User: I'm studying a nanobody against the large ribosomal subunit protein eL33 from an archaeon.
Target sequence: MVYAMRAVIVSFRRSGNNQYERYALIRIDGVEDYKSAHKYIGRKVIWIHPRTRTRIHGKIIRVHGKNGIVLASFRRGLPGQALGTSVELR
Starting nanobody: DVQLVESGGGVVQPGGSLRLSCVASGYTGSFLYMGWYRQAPGKEREKVAHISLSGTTEYADSAKGRFTISRDESKNTVYLQMNSLRPEDTAAYYCRALGSRTHRFYWGQGTLVTVSS

In silico complex, binder last:
């Protein structure tokens, strides 16, 4: 069982006033520098809506900055309430 | 400069209840996430419960139905109501928070919960 890894949406990449964003910044627990984060590029992520259980699939596409934050691209825009919630890493 | 301070731990008999509190200070802004972890003697630290800024909760299986997490954003405080306590709940309980501006995790110092007859 490999659910102990904590990955949390910390921000969205906005293009204007849209509340649904395909791109999200993710903090992965224990991943605090570029080198550690780089090995996650290509990993699949899944956001699951807490009430409806709707699944939105995405992928980590690059490292953001020097502190271990990664950028993920999702197949559909995430709702604003996804901020601060977990994603599954596959 | 950011400090998380837990309180409310103690010694209780099986079946008893405790309410843990964690007060955050030294942080400007909100926490995206606040939660509780625990570490029993000889075991690895494990998640107990967490709550997001929007109020979304998640519980470990061992806590479901017995523990309730809540937060008071006006006080930067998170609570863990623990009911129907069992000896296996004996552990140090640690508060954890994720800063909205820093994107960093912070840990508290821990509060001890002992469940024994």
């Amino acid at each position: 069982m490999v659910y102990a890894m904590r990955a949390v949406i910390v921000s969205f990449r906005r293009s204007g006033n849209n509340q649904y964003e395909r791109y999200a910044l993710i903090r992965i627990d224990g991943v605090e520098d570029y080198k550690s984060a780089h090995k996650y590029i290509g990993r699949k992520v899944i956001w699951i809506h807490p009430r409806t259980r709707t699944r939105i699939h995405g992928k980590i596409i690059r490292v953001h900055g020097k502190n271990g934050i990664v950028l993920a691209s999702f197949r559909r825009g995430l709702p604003g309430q996804a901020l601060g919630t977990s994603v599954e890493l596959r | 400069d950011v400090q998380l301070v837990e309180s409310g731990g103690g010694v209780v008999q099986p079946g008893g209840s405790l309410r843990l509190s964690c007060v955050a200070s030294g942080y400007t802004g909100s926490f995206l996430y606040m939660g509780w972890y625990r570490q029993a003697p000889g075991k690895e630290r494990e998640k107990v419960a967490h709550i997001s800024l929007s109020g979304t909760t998640e519980y470990a299986d061992s806590a479901k139905g017995r523990f309730t997490i809540s937060r008071d954003e006006s006080k930067n405080t998170v609570y863990l109501q623990m009911n129907s306590l069992r000896p296996e709940d004996t552990a140090a309980y640690y508060c954890r928070a994720l800063g909205s501006r820093t994107h960093r995790f912070y840990w508290g110092q821990g509060t001890l919960v002992t469940v024994s007859s």
Where does it sit on the target?

Advisor: Mostly on strand residues Val8, Val10, Arg27 and Asp29 of the target, plus loop residues Arg6, Pro50, Leu83 and Thr85. That mixes a greasy patch with charged neighbours. The nanobody reaches it with all three CDRs. Residues are numbered straight along each chain. Structures and verdicts alike are computed: every call on binding is a prediction resting on a modelled interface, not a measurement.

User: Quick question on the first step: does p.Leu32Arg/p.Arg96Asn make the binder bind the target better?

Advisor: In the working design, Leu32 in CDR1 packs against the target's Val10 and Leu83, while Arg96 in CDR3 forms a salt bridge with its Asp29. The prediction is no, it binds far worse, so the working design stays. Neither new side chain gets a dependable placement. Arginine probably suits the greasy spot poorly, and asparagine can't replace the salt bridge, but the pair can't be separated.

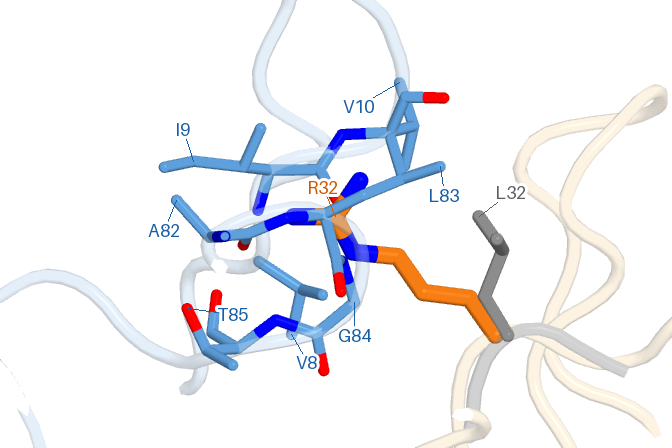
p.Leu32Arg laid onto the earlier pose, with the old side chain gray, the new one orange and target residues, including Val10 and Leu83, blue. Here and below, any dashes link polar atoms that lie close in one sampled model; only those that persist from model to model count as bonds in the text.

User: True or false: with p.Ser52Lys, in CDR2, the binder no longer binds the target as well as the working design.

Advisor: Ser52 only grazes the target's Gly84 and Thr85. True, by prediction: it binds much less well, and the change is dropped. The model can't settle the lysine. A long, charged side chain is probably too much for a place that held a small one.

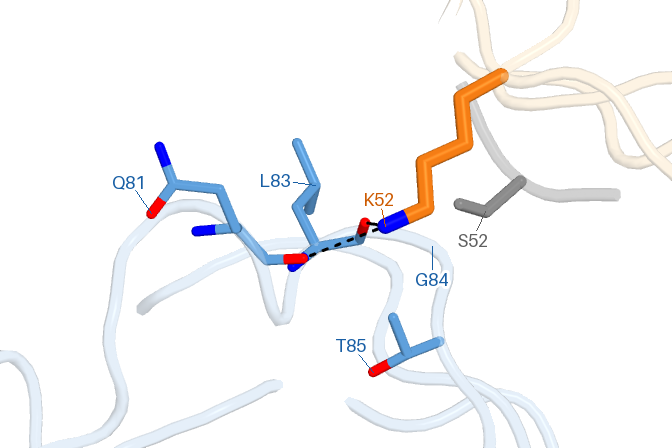
p.Ser52Lys beside the target's Gln81, Leu83, Gly84 and Thr85.

User: How does p.Leu98Arg change affinity for the target?

Advisor: Leu98, in CDR3, packs on the target's Val8. The change probably lowers affinity, by a large margin, so leucine stays. No reliable contacts emerge for the arginine, likely because a charged group is a poor partner for valine.

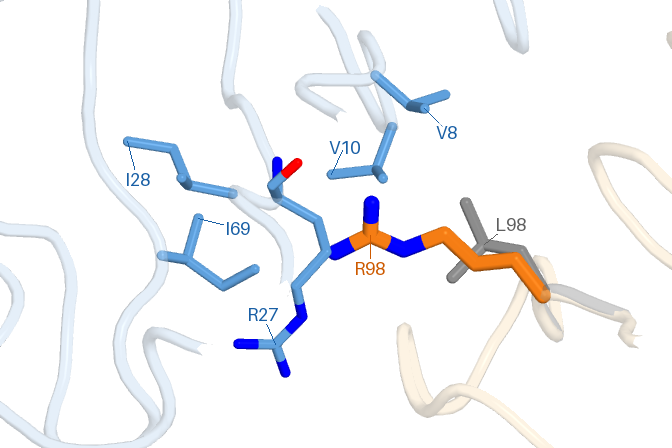
p.Leu98Arg laid onto the earlier pose, near the target's Val8, Val10 and Arg27.

User: Assess whether the p.Glu58Leu/p.Leu98His variant is likely to gain or lose affinity for the target.

Advisor: Glu58, in CDR2, makes a salt bridge with the target's Arg6, and Leu98 packs on Val8. The variant is likely to lose affinity, heavily, and isn't kept. Neither replacement is placed with any certainty. Leucine can't pair with Arg6's charge and histidine is more polar than leucine, so either could contribute; this step can't say which matters more.

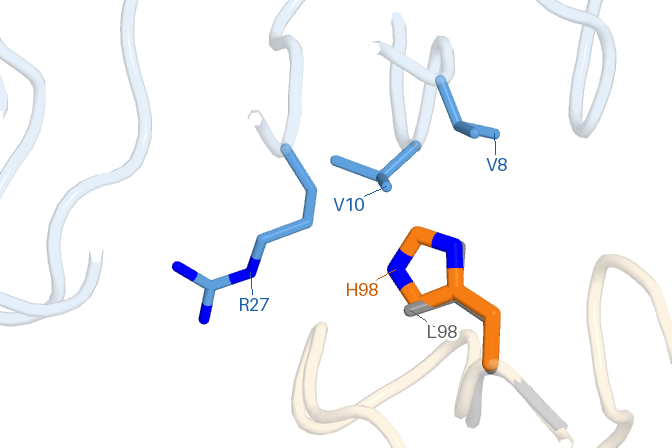
p.Leu98His laid onto the earlier pose, near the target's Val8, Val10 and Arg27.

User: Good or bad for binding: p.Glu58Tyr/p.His103Val?

Advisor: Glu58 again brings its salt bridge to Arg6. His103, in CDR3, packs on the target's Val10, and its backbone hydrogen-bonds to Arg27. Bad, the model predicts, and by a lot, so both residues stay as they were. The new side chains have no trustworthy position. Losing the negative charge opposite Arg6 is a plausible cause, though valine's share is unknown.

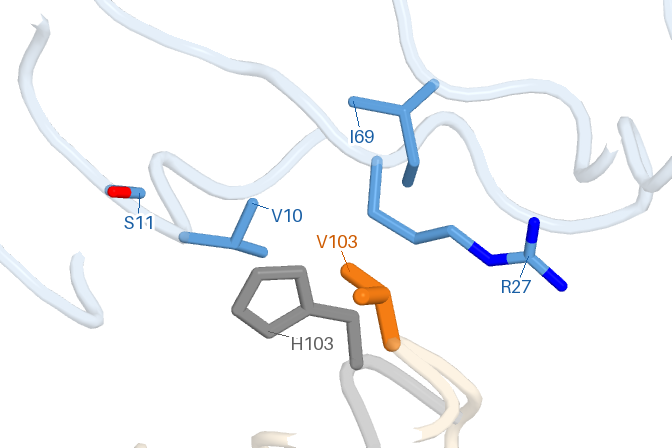
p.His103Val near the target's Val10, Ser11, Arg27 and Ile69.

User: What's the likely effect of p.His103Gln alone?

Advisor: The same histidine contacts are at stake: packing on Val10 and the backbone bond to Arg27. Likely no real change in binding, so the working design keeps histidine. Glutamine still packs on Val10, adds Ile69 of the target, and keeps the backbone bond. That bond doesn't depend directly on the side chain, which may be why the swap is tolerated.

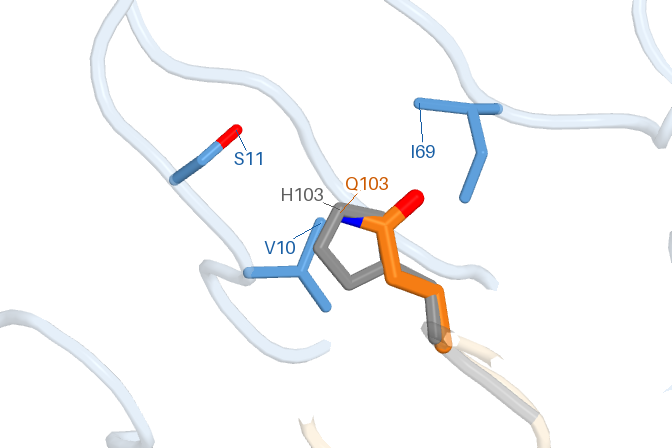
p.His103Gln near the target's Val10, Ser11 and Ile69.

User: Quick question: does p.Leu98Gln make the binder bind the target better?

Advisor: Leu98 is the residue resting on Val8. No, the prediction is much worse binding, and leucine remains. The glutamine has no settled pose. It carries no charge, so polarity alone may be enough to spoil this greasy contact.

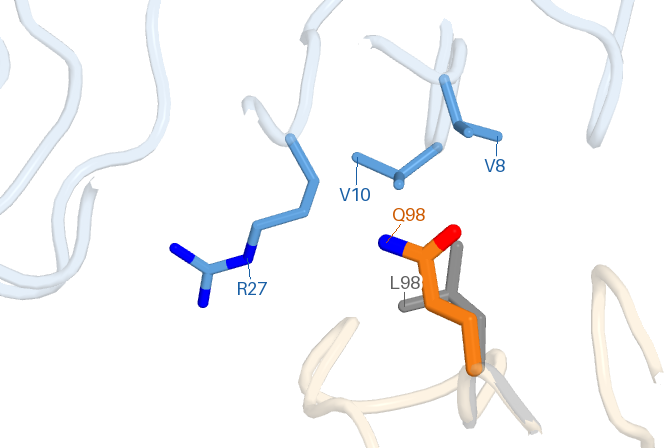
p.Leu98Gln laid onto the earlier pose, near the target's Val8, Val10 and Arg27.

User: True or false: with p.Thr56Asn, in CDR2, the binder no longer binds the target as well as the working design.

Advisor: Thr56 packs on the target's Pro50 and Thr85. False, by prediction: it binds about as well, though with no gain to carry forward. Asparagine keeps Pro50 but loses Thr85. Elsewhere, Leu98 picks up Val10 while Leu32 lets go of Leu83. These small gains and losses may roughly cancel.

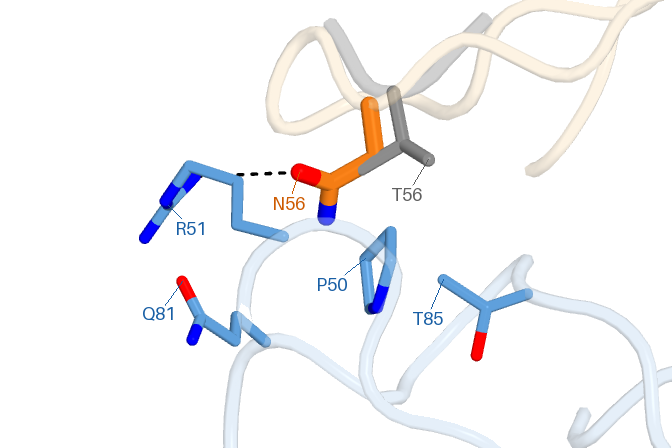
p.Thr56Asn near the target's Pro50, Arg51, Gln81 and Thr85.

User: How does p.His103Lys change affinity for the target?

Advisor: His103 offers its packing on Val10 and its backbone bond to Arg27. The change probably leaves affinity unchanged, so histidine stays. Lysine preserves both contacts, and Ser52 and Leu98 gain packing on Gly84 and Val10. As with glutamine, a long side chain that can still lie against Val10 seems acceptable.

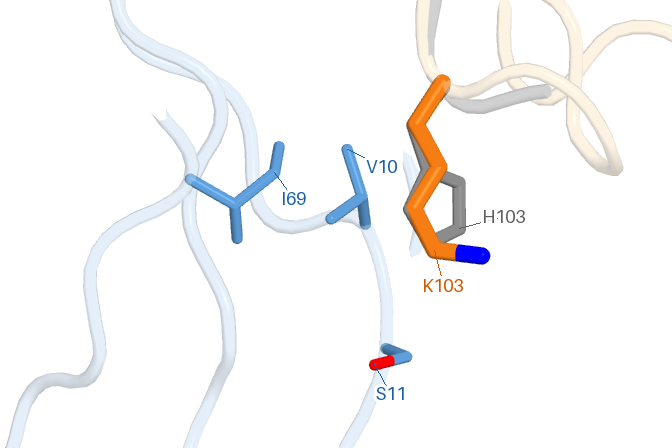
p.His103Lys near the target's Val10, Ser11 and Ile69.

User: Assess whether the p.Phe105Ala variant is likely to gain or lose affinity for the target.

Advisor: Phe105, in CDR3, packs across the target's Arg6, Arg27 and Asp29. The variant is likely to lose affinity, a plain drop, though smaller than the heavy losses so far. Phenylalanine is retained. Alanine shows no firm contacts, and it is probably too small to cover what the aromatic ring covered.

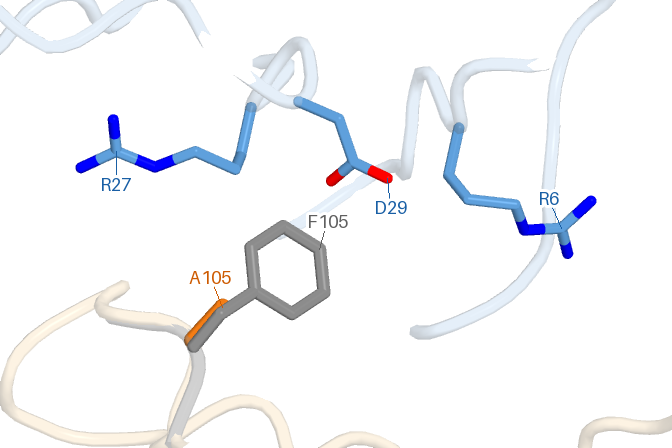
p.Phe105Ala near the target's Arg6, Arg27 and Asp29.

User: Good or bad for binding: p.Leu98Phe?

Advisor: Leu98's partner is still Val8. Bad, according to the prediction, and badly so; the working design is unchanged. The phenylalanine can't be placed reliably. It is as greasy as the position seems to want, so its larger, flat ring is the likelier problem.

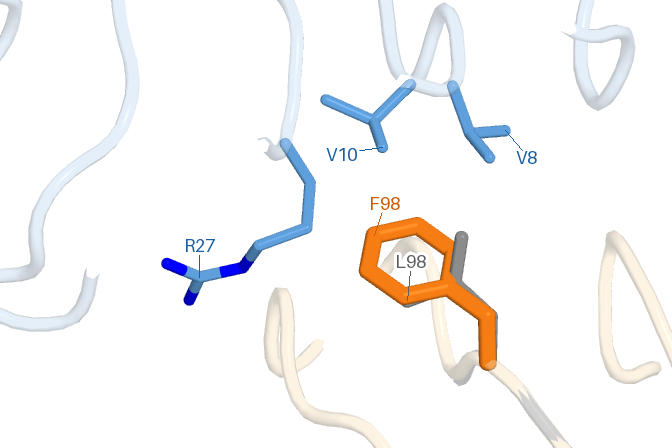
p.Leu98Phe laid onto the earlier pose, near the target's Val8, Val10 and Arg27.

User: What's the likely effect of p.Tyr33Gln/p.Ser52Arg?

Advisor: Tyr33, in CDR1, packs on the target's Arg6, and Ser52 grazes Gly84 and Thr85. Likely a large loss in binding, so neither change is carried forward. Both new side chains lack a credible pose. Arginine resembles the lysine that failed at position 52, which makes it a suspect, but the pair leaves glutamine's part open.

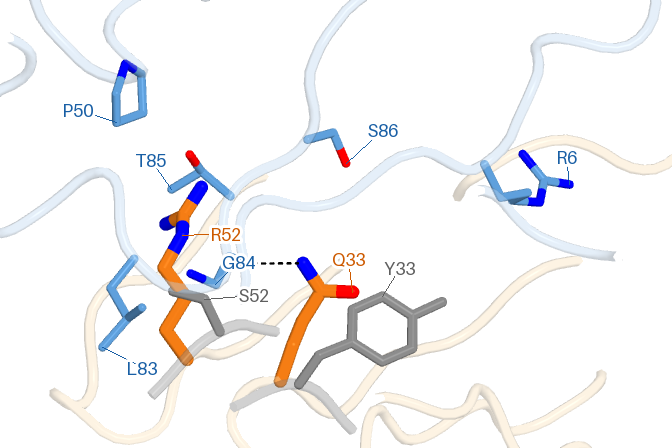
p.Tyr33Gln/p.Ser52Arg near the target's Arg6, Pro50, Leu83, Gly84, Thr85 and Ser86.

User: Quick question: does p.Arg96Thr make the binder bind the target better?

Advisor: Arg96 holds the salt bridge to the target's Asp29. Yes, predicted binding goes up, and threonine joins the working design. It gives up that bridge but hydrogen-bonds to Arg6 and packs on it. Tyr37 also packs on Arg6, and Ser52 now packs on Gly84. Removing a positive charge from Arg6's neighbourhood may outweigh the lost bridge.

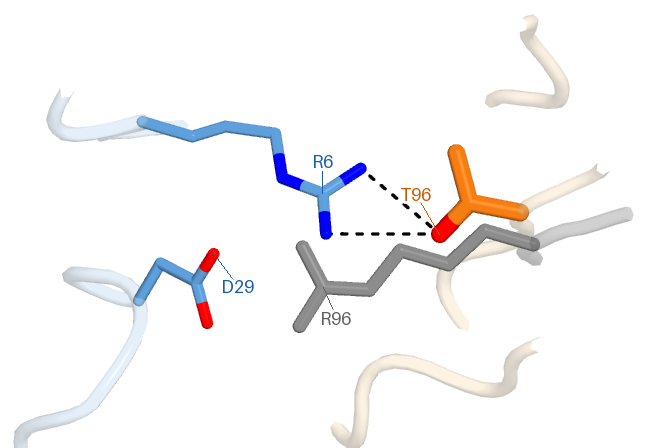
p.Arg96Thr near the target's Arg6 and Asp29.

User: True or false: with p.Ser52Asp/p.Phe105Tyr, the binder no longer binds the target as well as the working design.

Advisor: Ser52 now packs on Gly84, and Phe105 on Arg6, Val8, Arg27 and Asp29. True, by prediction: it binds far less well, and both changes are set aside. Neither newcomer has a dependable position. Aspartate adds charge and tyrosine adds a polar hydroxyl where the old residues packed, but the blame can't be divided.

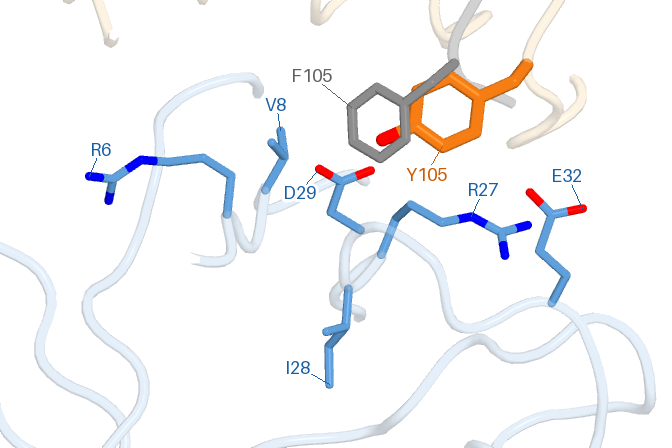
p.Phe105Tyr near the target's Arg6, Val8, Arg27, Ile28, Asp29 and Glu32.

User: How does p.Ser52Gly change affinity for the target?

Advisor: Ser52's contact is its packing on Gly84. The change probably lowers affinity, and by a large amount, so serine stays. Glycine has no side chain to make that contact, and no sure pose appears. Even so, one modest contact doesn't really explain so big a drop.

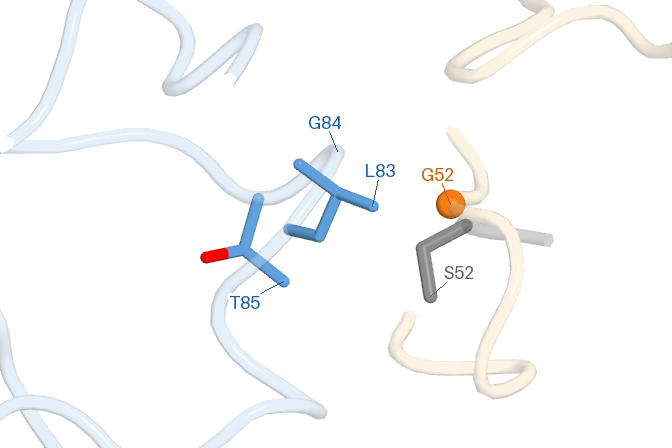
p.Ser52Gly near the target's Leu83, Gly84 and Thr85.

User: Assess whether the p.Tyr33Gln variant, this time alone, is likely to gain or lose affinity for the target.

Advisor: In the current working design, Tyr33 hydrogen-bonds to Arg6 and packs on it and on Val8. The variant is likely to gain affinity, by a large margin, and glutamine is carried forward. It keeps the bond to Arg6 and the packing on Val8, and its side chain adds a hydrogen bond to Gly84's backbone. Glu58 also packs on Thr85. That extra polar bond may explain the gain. The earlier failure alongside p.Ser52Arg came before threonine was at 96, so either difference could matter.

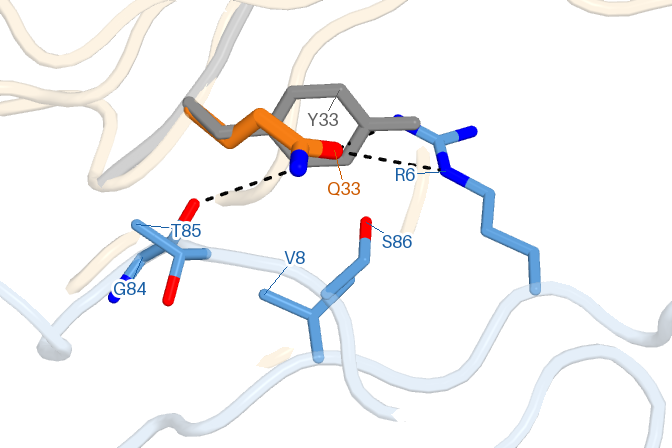
p.Tyr33Gln near the target's Arg6, Val8, Gly84, Thr85 and Ser86.

User: Good or bad for binding: p.Thr56Ile/p.Ala97Val?

Advisor: Thr56 packs on Pro50 and Thr85, while Ala97, in CDR3, only brushes Arg6. Good, the model predicts: a plain gain, and both changes are kept. Isoleucine holds Pro50 and Thr85 and adds Gln81, whereas Val97 has no steady contact with the target. Elsewhere, His50 packs on Arg6 and Arg104 forms a salt bridge with Glu32. Isoleucine's larger greasy surface is a reasonable explanation, but the two changes weren't tested apart.

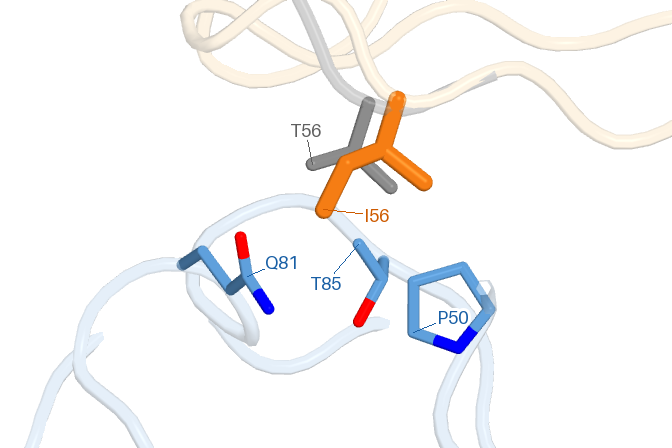
p.Thr56Ile near the target's Pro50, Gln81 and Thr85.

User: So which design comes out on top?

Advisor: The one from that last step, carrying p.Tyr33Gln, p.Thr56Ile, p.Arg96Thr and p.Ala97Val. It is predicted to bind far better than the start.
Final sequence: DVQLVESGGGVVQPGGSLRLSCVASGYTGSFLQMGWYRQAPGKEREKVAHISLSGITEYADSAKGRFTISRDESKNTVYLQMNSLRPEDTAAYYCTVLGSRTHRFYWGQGTLVTVSS

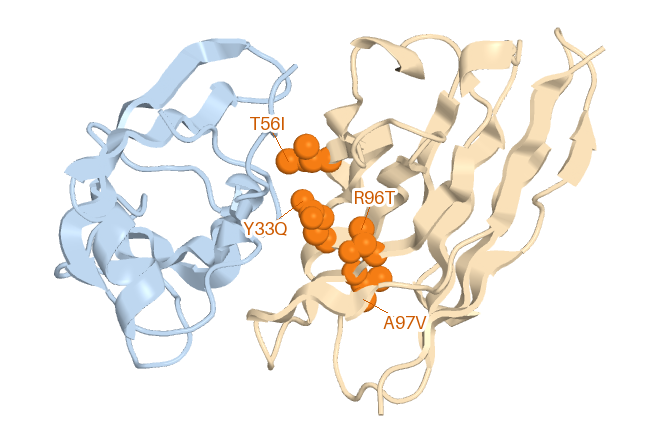
The whole final complex, target pale blue and binder pale orange, with the side chains that differ from the start as orange spheres.

User: What does this target want from a binder?

Advisor: The predictions favor a greasy core edged with well-matched polar groups. At 98, keep leucine against Val8 and Val10: charged, polar and bulkier aromatic replacements all fare badly. Leu32 plays a similar role beside Val10 and Leu83, though it was only tested in a pair. At 105, phenylalanine's broad packing matters; alanine loses it, and tyrosine remains unresolved.

Around the target's Arg6, the predictions favor glutamine at 33 and threonine at 96, polar side chains without a positive charge. Glutamine's benefit was seen only with threonine already in place. Glu58 is worth keeping: its negative charge first faces Arg6, and in the final model it hydrogen-bonds to Ser86. Both attempts to replace it failed, but always with a partner change.

At 52, keep serine, since larger, charged or missing side chains all coincide with heavy predicted losses. At 56, a greasy side chain such as isoleucine looks promising over Pro50, Gln81 and Thr85, with credit shared with Val97. Position 103 is forgiving: histidine, glutamine and lysine come out level, all keeping Val10 and the backbone bond to Arg27. Above all, avoid putting charge or bulk where a small or greasy residue already fits.